Scientist: This site on the bacterial peroxide operon regulator mixes greasy side chains with charged groups and exposed loop backbone. A binder has to cover the former without leaving the latter stripped of water and short of partners.

The target sequence is: MALNKVFGNIFPMNNLENKKFFSNIKLTNARKSILDLLLDSKRPLSYEDIKNDIVMDKATFYRNITFFEEHKLINSFESNDKKRYFEIKDKEHLHFICDICSNIECIFEKPNFSLKNYKIENIILKGQCKDCNKNG

The starting design, a helical minibinder of 91 residues, is: SAVAEFKKQMEALLAEAEKEAKEKDLSDLKVYMDWYNKMQKKFGEALKKAKSTEQFKIFIRTFIKFSTLADSMAEKHPDSLLKQLEELAKQ

Backbone model:
């Protein structure tokens, strides 16, 4: 009934119109629900953190993640638990992962060094956080 | 501030989309698609200007509102737009 279902499900297009339409960012209801959860979170979320709050299977979730990554709307990284974590794209891409409590902290300070001719997607610091490193 | 200025720009884009949705005959598929694609392009250019986490969040919240507006406009003319989409799909 709604036009968004027609666009998503049955809209076959020739190559020209297909390219013009799909070169833009289309937000389905499934995509809106994922983005709302990431927008409201103060920390990166894994699929396991999200799965009970969305109405889609795992394969559909990761297809939408791929879409968000391709359009540079989110970042992803792997943590110590081997799970992928997702967040709204961040200009300063430092994360601290505590080896004791597993807390993930966003660090907005840039490192003291630069790497010429590299594209750095993530910088991940590991160790003991302030609370777990009681005497520093 | 840069975040406040970016927010003003995003609000202006959403207001433009809302104003044109009231003024244009969005029951015509070409008019609807031209409006949708124009606004999508403007949001795409605005995305390129987002530099901070807060600006990205403002963009995404505003773009969700635009997407919801576009769905709402299409739902006002479901049979007409669906028939025109089906005709386009045969080409």
């Amino acid at each position: 009934m709604a036009l968004n279902k027609v666009f998503g499900n049955i809209f076959p297009m020739n190559n020209l119109e297909n390219k013009k339409f799909f070169s833009n960012i289309k937000l389905t209801n499934a995509r809106k629900s994922i983005l709302d959860l990431l927008l409201d979170s103060k920390r990166p979320l894994s699929y396991e953190d999200i799965k009970n709050d969305i109405v889609m299977d795992k394969a559909t979730f990761y297809r939408n993640i791929t879409f968000f990554e391709e359009h540079k709307l989110i970042n992803s990284f792997e943590s110590n638990d081997k799970k992928r974590y997702f967040e709204i794209k961040d200009k300063e891409h430092l994360h601290f992962i505590c080896d004791i409590c597993s807390n993930i902290e966003c660090i907005f300070e840039k490192p003291n060094f630069s790497l010429k001719n590299y594209k750095i997607e993530n910088i991940i610091l590991k160790g003991q956080c302030k609370d777990c490193n009681k005497n520093g | 501030s840069a975040v406040a200025e970016f927010k003003k720009q995003m609000e202006a884009l959403l207001a433009e989309a809302e104003k044109e949705a009231k003024e244009k005959d969005l029951s015509d598929l070409k008019v609807y698609m031209d409006w949708y694609n124009k606004m999508q392009k403007k949001f795409g250019e605005a995305l390129k200007k987002a530099k901070s986490t807060e600006q990205f969040k403002i963009f995404i919240r505003t773009f969700i509102k635009f997407s919801t507006l576009a769905d709402s406009m299409a739902e006002k003319h479901p049979d007409s737009l669906l028939k025109q989409l089906e005709e386009l799909a045969k080409q």

What kind of evidence do we have?

Colleague: Every interface is a computer model, and every effect on binding is predicted from those models, not measured. Each mutant is compared with the template, meaning the best design so far.

Scientist: Then take Q40L in the binder's second helix. The glutamine hydrogen-bonds to the backbone of target I25.

Colleague: That mutation is predicted to be harmful, and the mutant has no reliable placement on the target. Leucine's side chain cannot form the bond, and its greasy bulk may fit poorly against this loop.

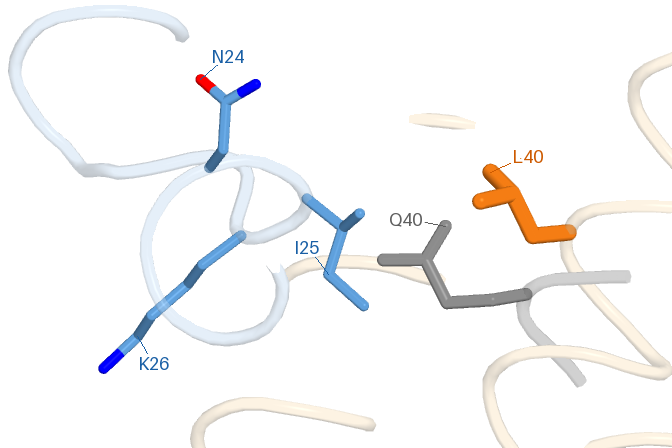
Binder Q40L beside target N24, I25 and K26, with the old side chain gray, the new one orange and target residues blue. Each close-up shows one of several predicted models, with close polar atoms joined by dashes; the discussion ignores those that don't recur across predictions.

Scientist: What about Y36M with E75L? Binder Y36 rests against target F21, and binder E75 against target A2.

Colleague: The pair is predicted to be harmful. No convincing complex emerges. Losing an aromatic contact could matter, as could replacing a charge with a greasy group, but the two effects cannot be separated.

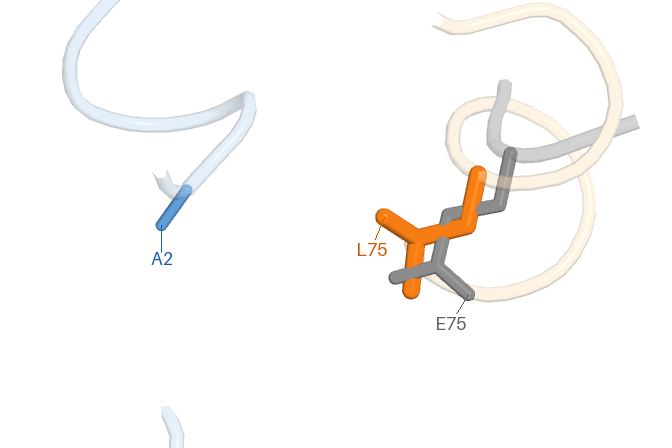
Binder E75L beside target A2.

Scientist: In the binder's third helix, D71 forms a salt bridge with target K32. How does D71H fare?

Colleague: It is predicted to be harmful, leaving the binder's position uncertain. Histidine is mostly neutral, so it probably cannot replace a carboxylate as the lysine's partner.

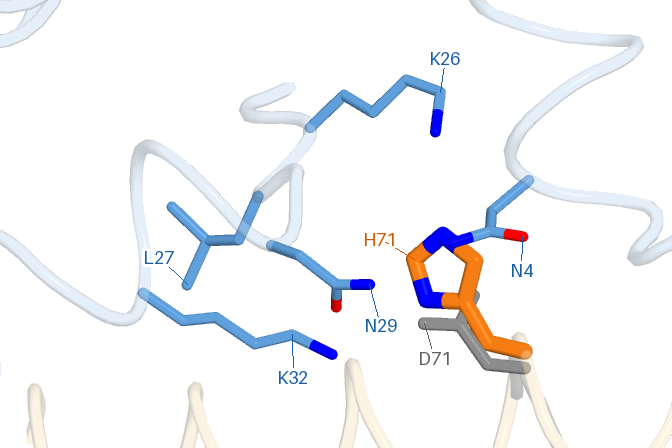
Binder D71H, overlaid on the template's pose, near target L27, N29 and K32.

Scientist: Suppose F63V comes with P78I. Binder F63 lies against target I25 and L27, while P78, in the binder's fourth helix, grazes target M1.

Colleague: Together they are predicted to be harmful, and the model gives no dependable contacts. Valine may be too short for that patch, though removing proline could also alter the local backbone.

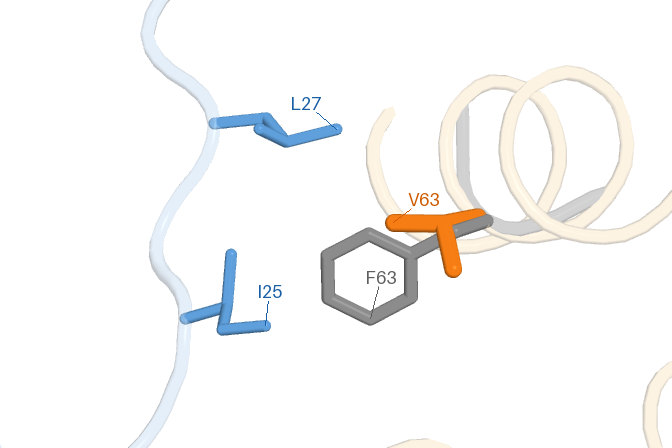
Binder F63V, overlaid on the template's pose, with target I25 and L27.

Scientist: And F63N alone, changing that same ring beside target I25 and L27?

Colleague: This too is predicted to be harmful, with no clear bound arrangement. A small polar amide is presumably a poor cover for two hydrophobic side chains.

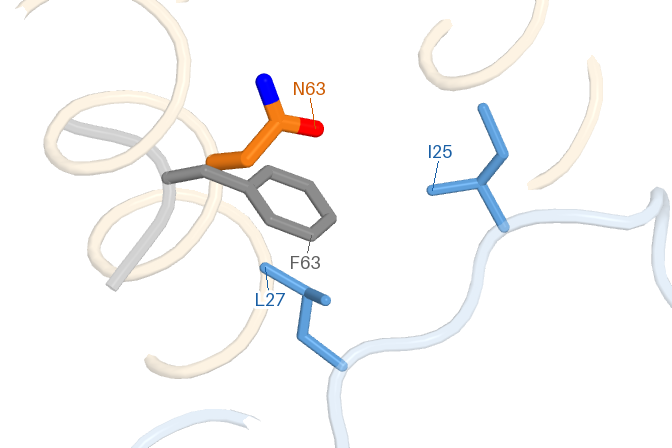
Binder F63N beside target I25 and L27.

Scientist: F56, in the binder's third helix, leans on target K89. What does F56Q do?

Colleague: It is predicted to be harmless, leaving things about level, so the template stays. Glutamine touches target I88 and K89 and hydrogen-bonds to the backbone of target K72, while binder S67 gains contact with target L27. These additions may offset the missing ring.

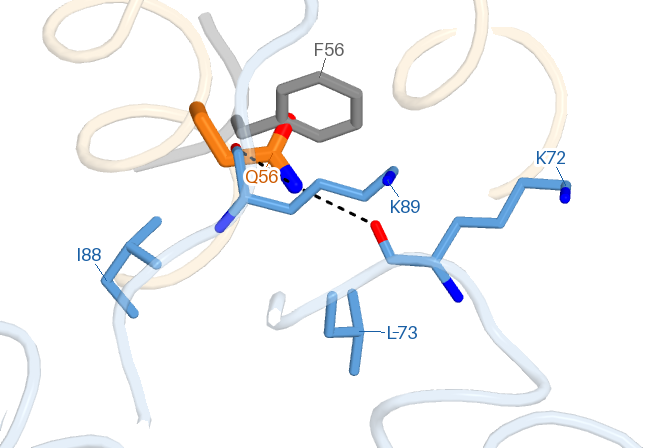
Binder F56Q among target K72, L73, I88 and K89.

Scientist: How about L82F in the binder's fourth helix, where leucine meets target V6?

Colleague: That swap is predicted to be harmful. The binder no longer docks convincingly. Both residues are hydrophobic, so the ring's size or shape is the likelier problem.

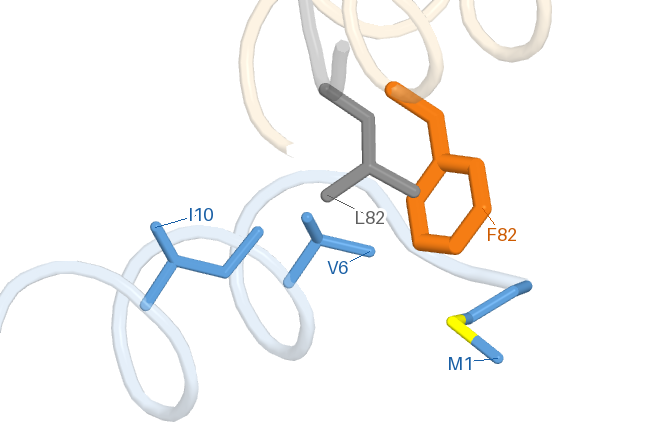
Binder L82F near target M1, V6 and I10.

Scientist: Binder I64 sits against target K32. What happens with I64Y?

Colleague: Tyrosine here is predicted to be harmful, and its contacts cannot be assigned with confidence. It might crowd the lysine, which also bonds to binder S67, T68 and D71 in the template.

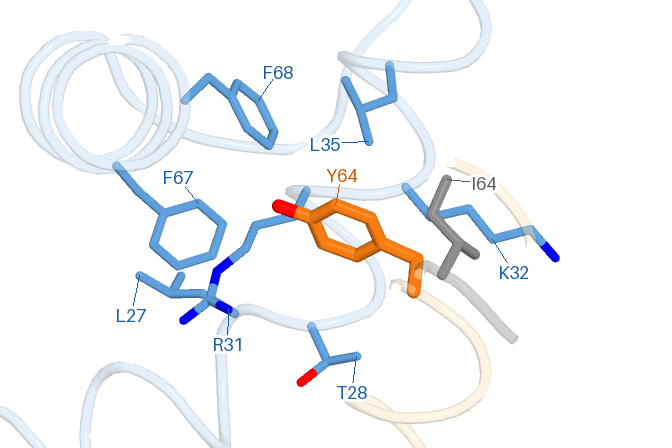
Binder I64Y near target L27, R31, K32 and L35.

Scientist: Also in the third helix, binder F59 contacts target L73. What of F59M?

Colleague: The mutation is predicted to be harmless, but brings no gain and is not kept. Methionine makes no consistent target contact, and binder T68 loses its hydrogen bond to target K32. Apparently this template can spare both interactions.

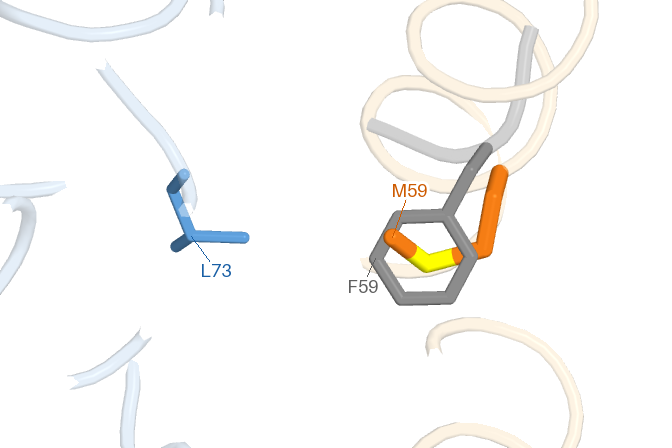
Binder F59M beside target L73.

Scientist: And if that phenylalanine against target L73 becomes tryptophan, F59W?

Colleague: It is predicted to be helpful, and this mutant becomes the template. Tryptophan only brushes target I25 and L73, so the contacts do not readily explain the gain. The larger ring may fill space or steady the binder's helices.

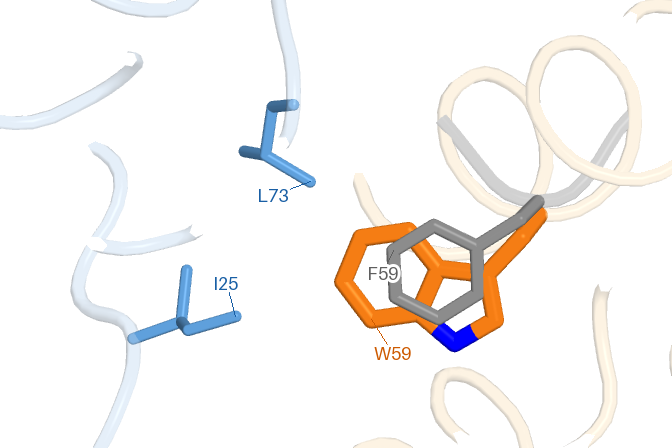
Binder F59W with target I25 and L73.

Scientist: With W59 in place, consider F63Y, at the binder ring covering target I25 and L27.

Colleague: That mutation is predicted to be helpful and joins the template. Tyrosine keeps both contacts and adds a hydrogen bond to the backbone of target I25. Elsewhere, the backbone of binder T53 gains a bond to target E92, while binder I60 loses touch with target L35. The likely advantage is that one side chain serves both the greasy patch and its polar backbone.

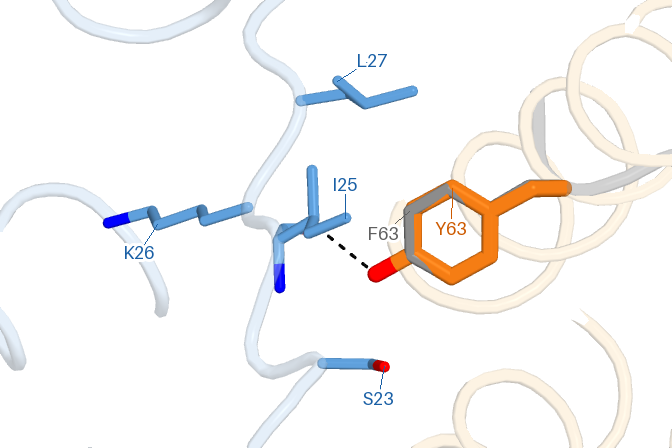
Binder F63Y beside target S23, I25, K26 and L27.

Scientist: Binder D71 still pairs with target K32. What does the similarly sized amide do in D71N?

Colleague: It is predicted to be very harmful. The salt bridge disappears, and asparagine merely skims target L27, N29 and K32. Since the shape changes so little, the negative charge is probably what counts.

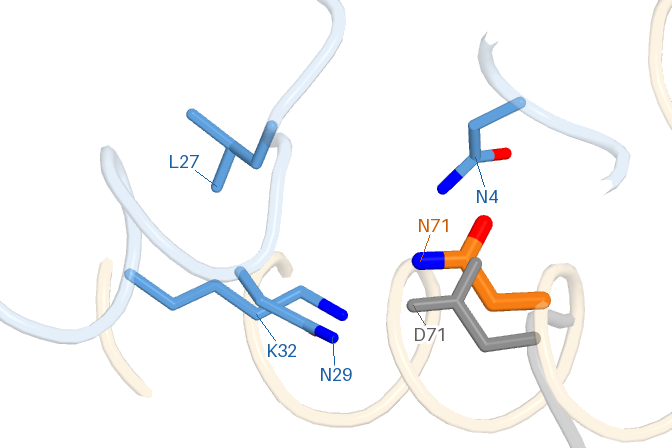
Binder D71N near target N4, L27, N29 and K32.

Scientist: What about D71L, putting a hydrophobic residue where the aspartate meets that lysine?

Colleague: Leucine is also predicted to be very harmful, with no trustworthy docking. Three different replacements now point to a need for the carboxylate, and the template retains D71.

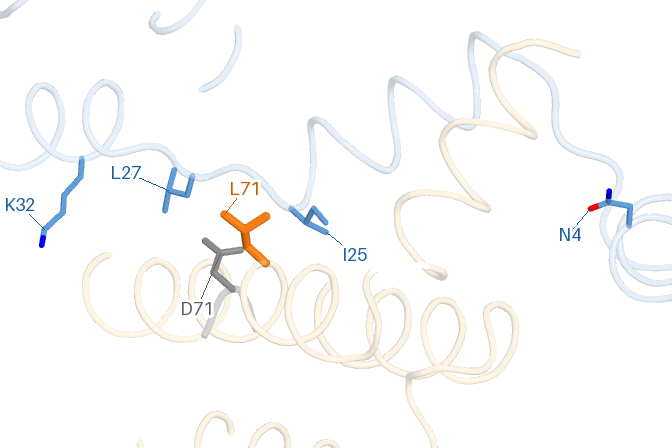
Binder D71L near target N4, I25, L27 and K32.

Scientist: Take K41E with F56L. Binder K41, in the second helix, has no stable target contact, and binder F56 now lies against target L73, I88 and K89.

Colleague: The combination is predicted to be helpful, so both enter the template. Leucine keeps those neighbours, and E41 makes no lasting contact. Binder L47 and I60 gain contact with target L73, and I60 regains target L35. A smaller residue at 56 may let the helices settle closer, but the charge reversal could contribute, so neither gets sole credit.

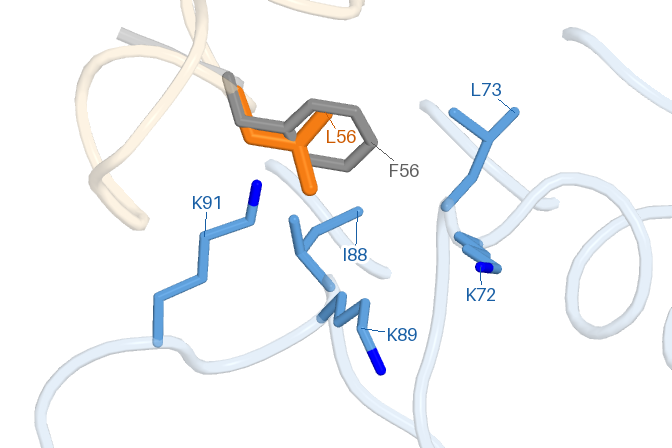
Binder F56L among target K72, L73, I88, K89 and K91.

Scientist: How do L82Q and L85A fare together? Binder L82 touches target V6, and binder L85 spans target V6, F7, I10 and F11.

Colleague: They are predicted to be harmless, with no real change, and the template stands. Both new residues graze target V6, A85 also grazes target I10, and binder Q40 loses its hold on target S23. The thinner contacts do not explain the level result, though this patch may simply contribute little.

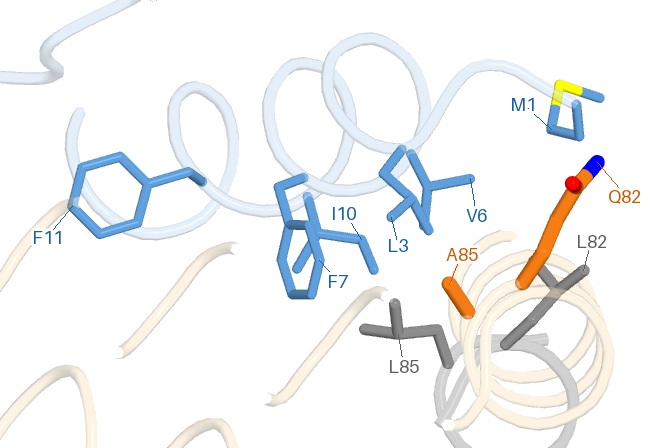
Binder L82Q and L85A near target V6, F7, I10 and F11.

Scientist: In this template, binder Q40 touches and hydrogen-bonds to target S23. What does Q40A do?

Colleague: It is predicted to be harmless, an even trade that is not carried forward. Alanine contacts target N24, binder Y36 meets target F21, and binder D34 comes near the like charge of target E17. The glutamine's bond seems dispensable here, so the Q40L result may reflect leucine's shape or the different template.

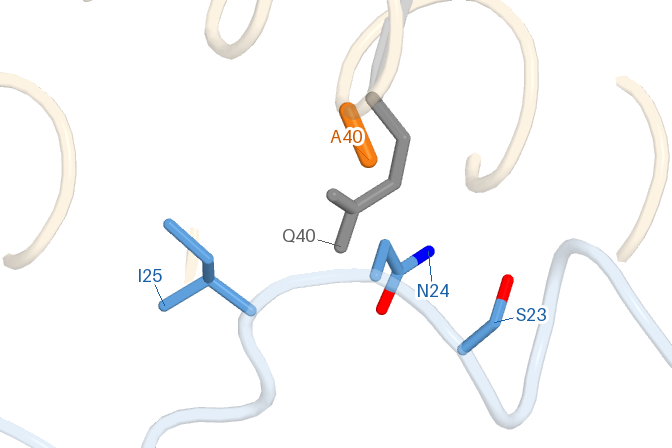
Binder Q40A beside target S23, N24 and I25.

Scientist: And K42L with L85A? Binder K42 has no regular target partner, while binder L85 covers target V6, F7, I10 and F11.

Colleague: This pair is predicted to be harmless, with no advantage over the template. L42 finds no steady partner, and A85 lightly touches target V6 and I10. Binder Q40 shifts from target S23 to N24, and binder Y36 picks up target F21. Again, a large side chain at 85 appears optional.

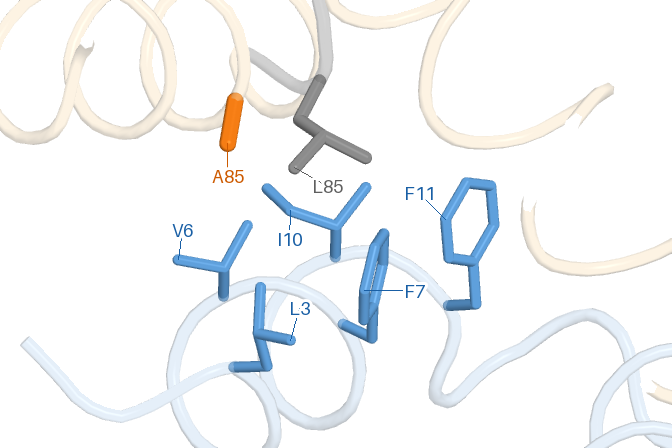
Binder L85A near target L3, V6, F7, I10 and F11.

Scientist: Binder A74, late in the third helix, rests on target L3. What about A74W?

Colleague: The mutation is predicted to be harmless but no improvement, so it is left out. Tryptophan makes no persistent target contact, and binder Q40 lets go of target S23. The ring may simply point away from the interface.

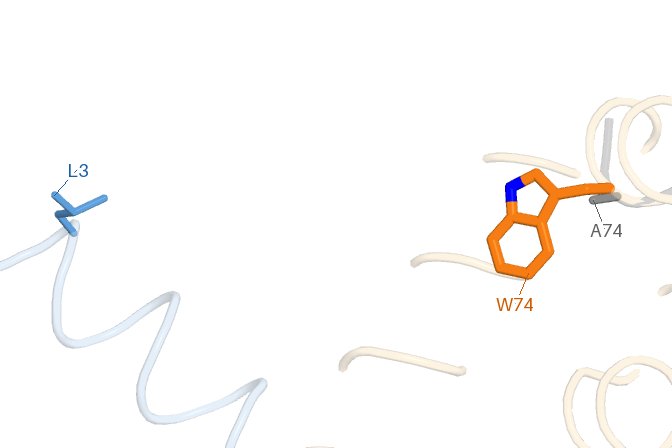
Binder A74W beside target L3.

Scientist: Which design comes out best overall?

Colleague: The template carrying K41E, F56L, F59W and F63Y. It is predicted to be far better than the start, and its interface is modelled with confidence.

Its sequence is: SAVAEFKKQMEALLAEAEKEAKEKDLSDLKVYMDWYNKMQEKFGEALKKAKSTEQLKIWIRTYIKFSTLADSMAEKHPDSLLKQLEELAKQ

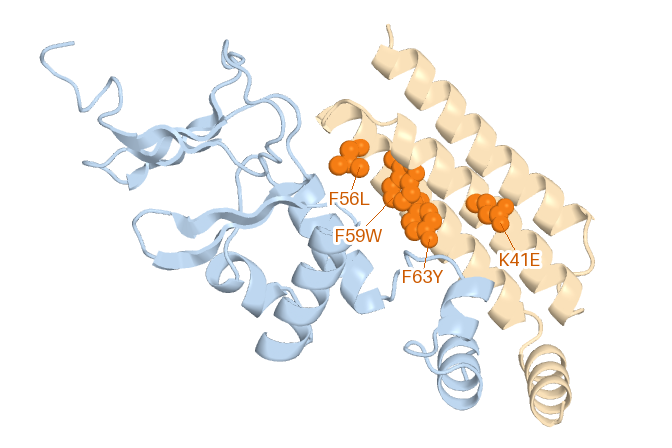
The whole final complex, with the target pale blue, the binder pale orange and the side chains changed by K41E, F56L, F59W and F63Y as orange spheres.

Scientist: So what does this target want from a binder?

Colleague: The predictions favor an interface built around the binder's third helix. They favor aspartate at 71 to pair with target K32, flanked by hydrogen bonds from binder S67 and T68 and by isoleucine at 64. At binder 63, tyrosine covers target I25 and L27 while bonding to the backbone. Tryptophan is preferred at binder 59, which contacts target L73 in the final model. Binder L56 and I60 extend that hydrophobic surface to target I88, though the support for L56 comes only in company with E41.

The predictions argue against neutral residues at binder 71, small ones at 63, tyrosine at 64, phenylalanine at 82 and leucine at 40. There is more freedom elsewhere, as the best template tolerates alanine at 40 or 85 and tryptophan at 74. Above all, they favor keeping the salt bridge and matching the target's loop with both an aromatic face and a hydrogen bond.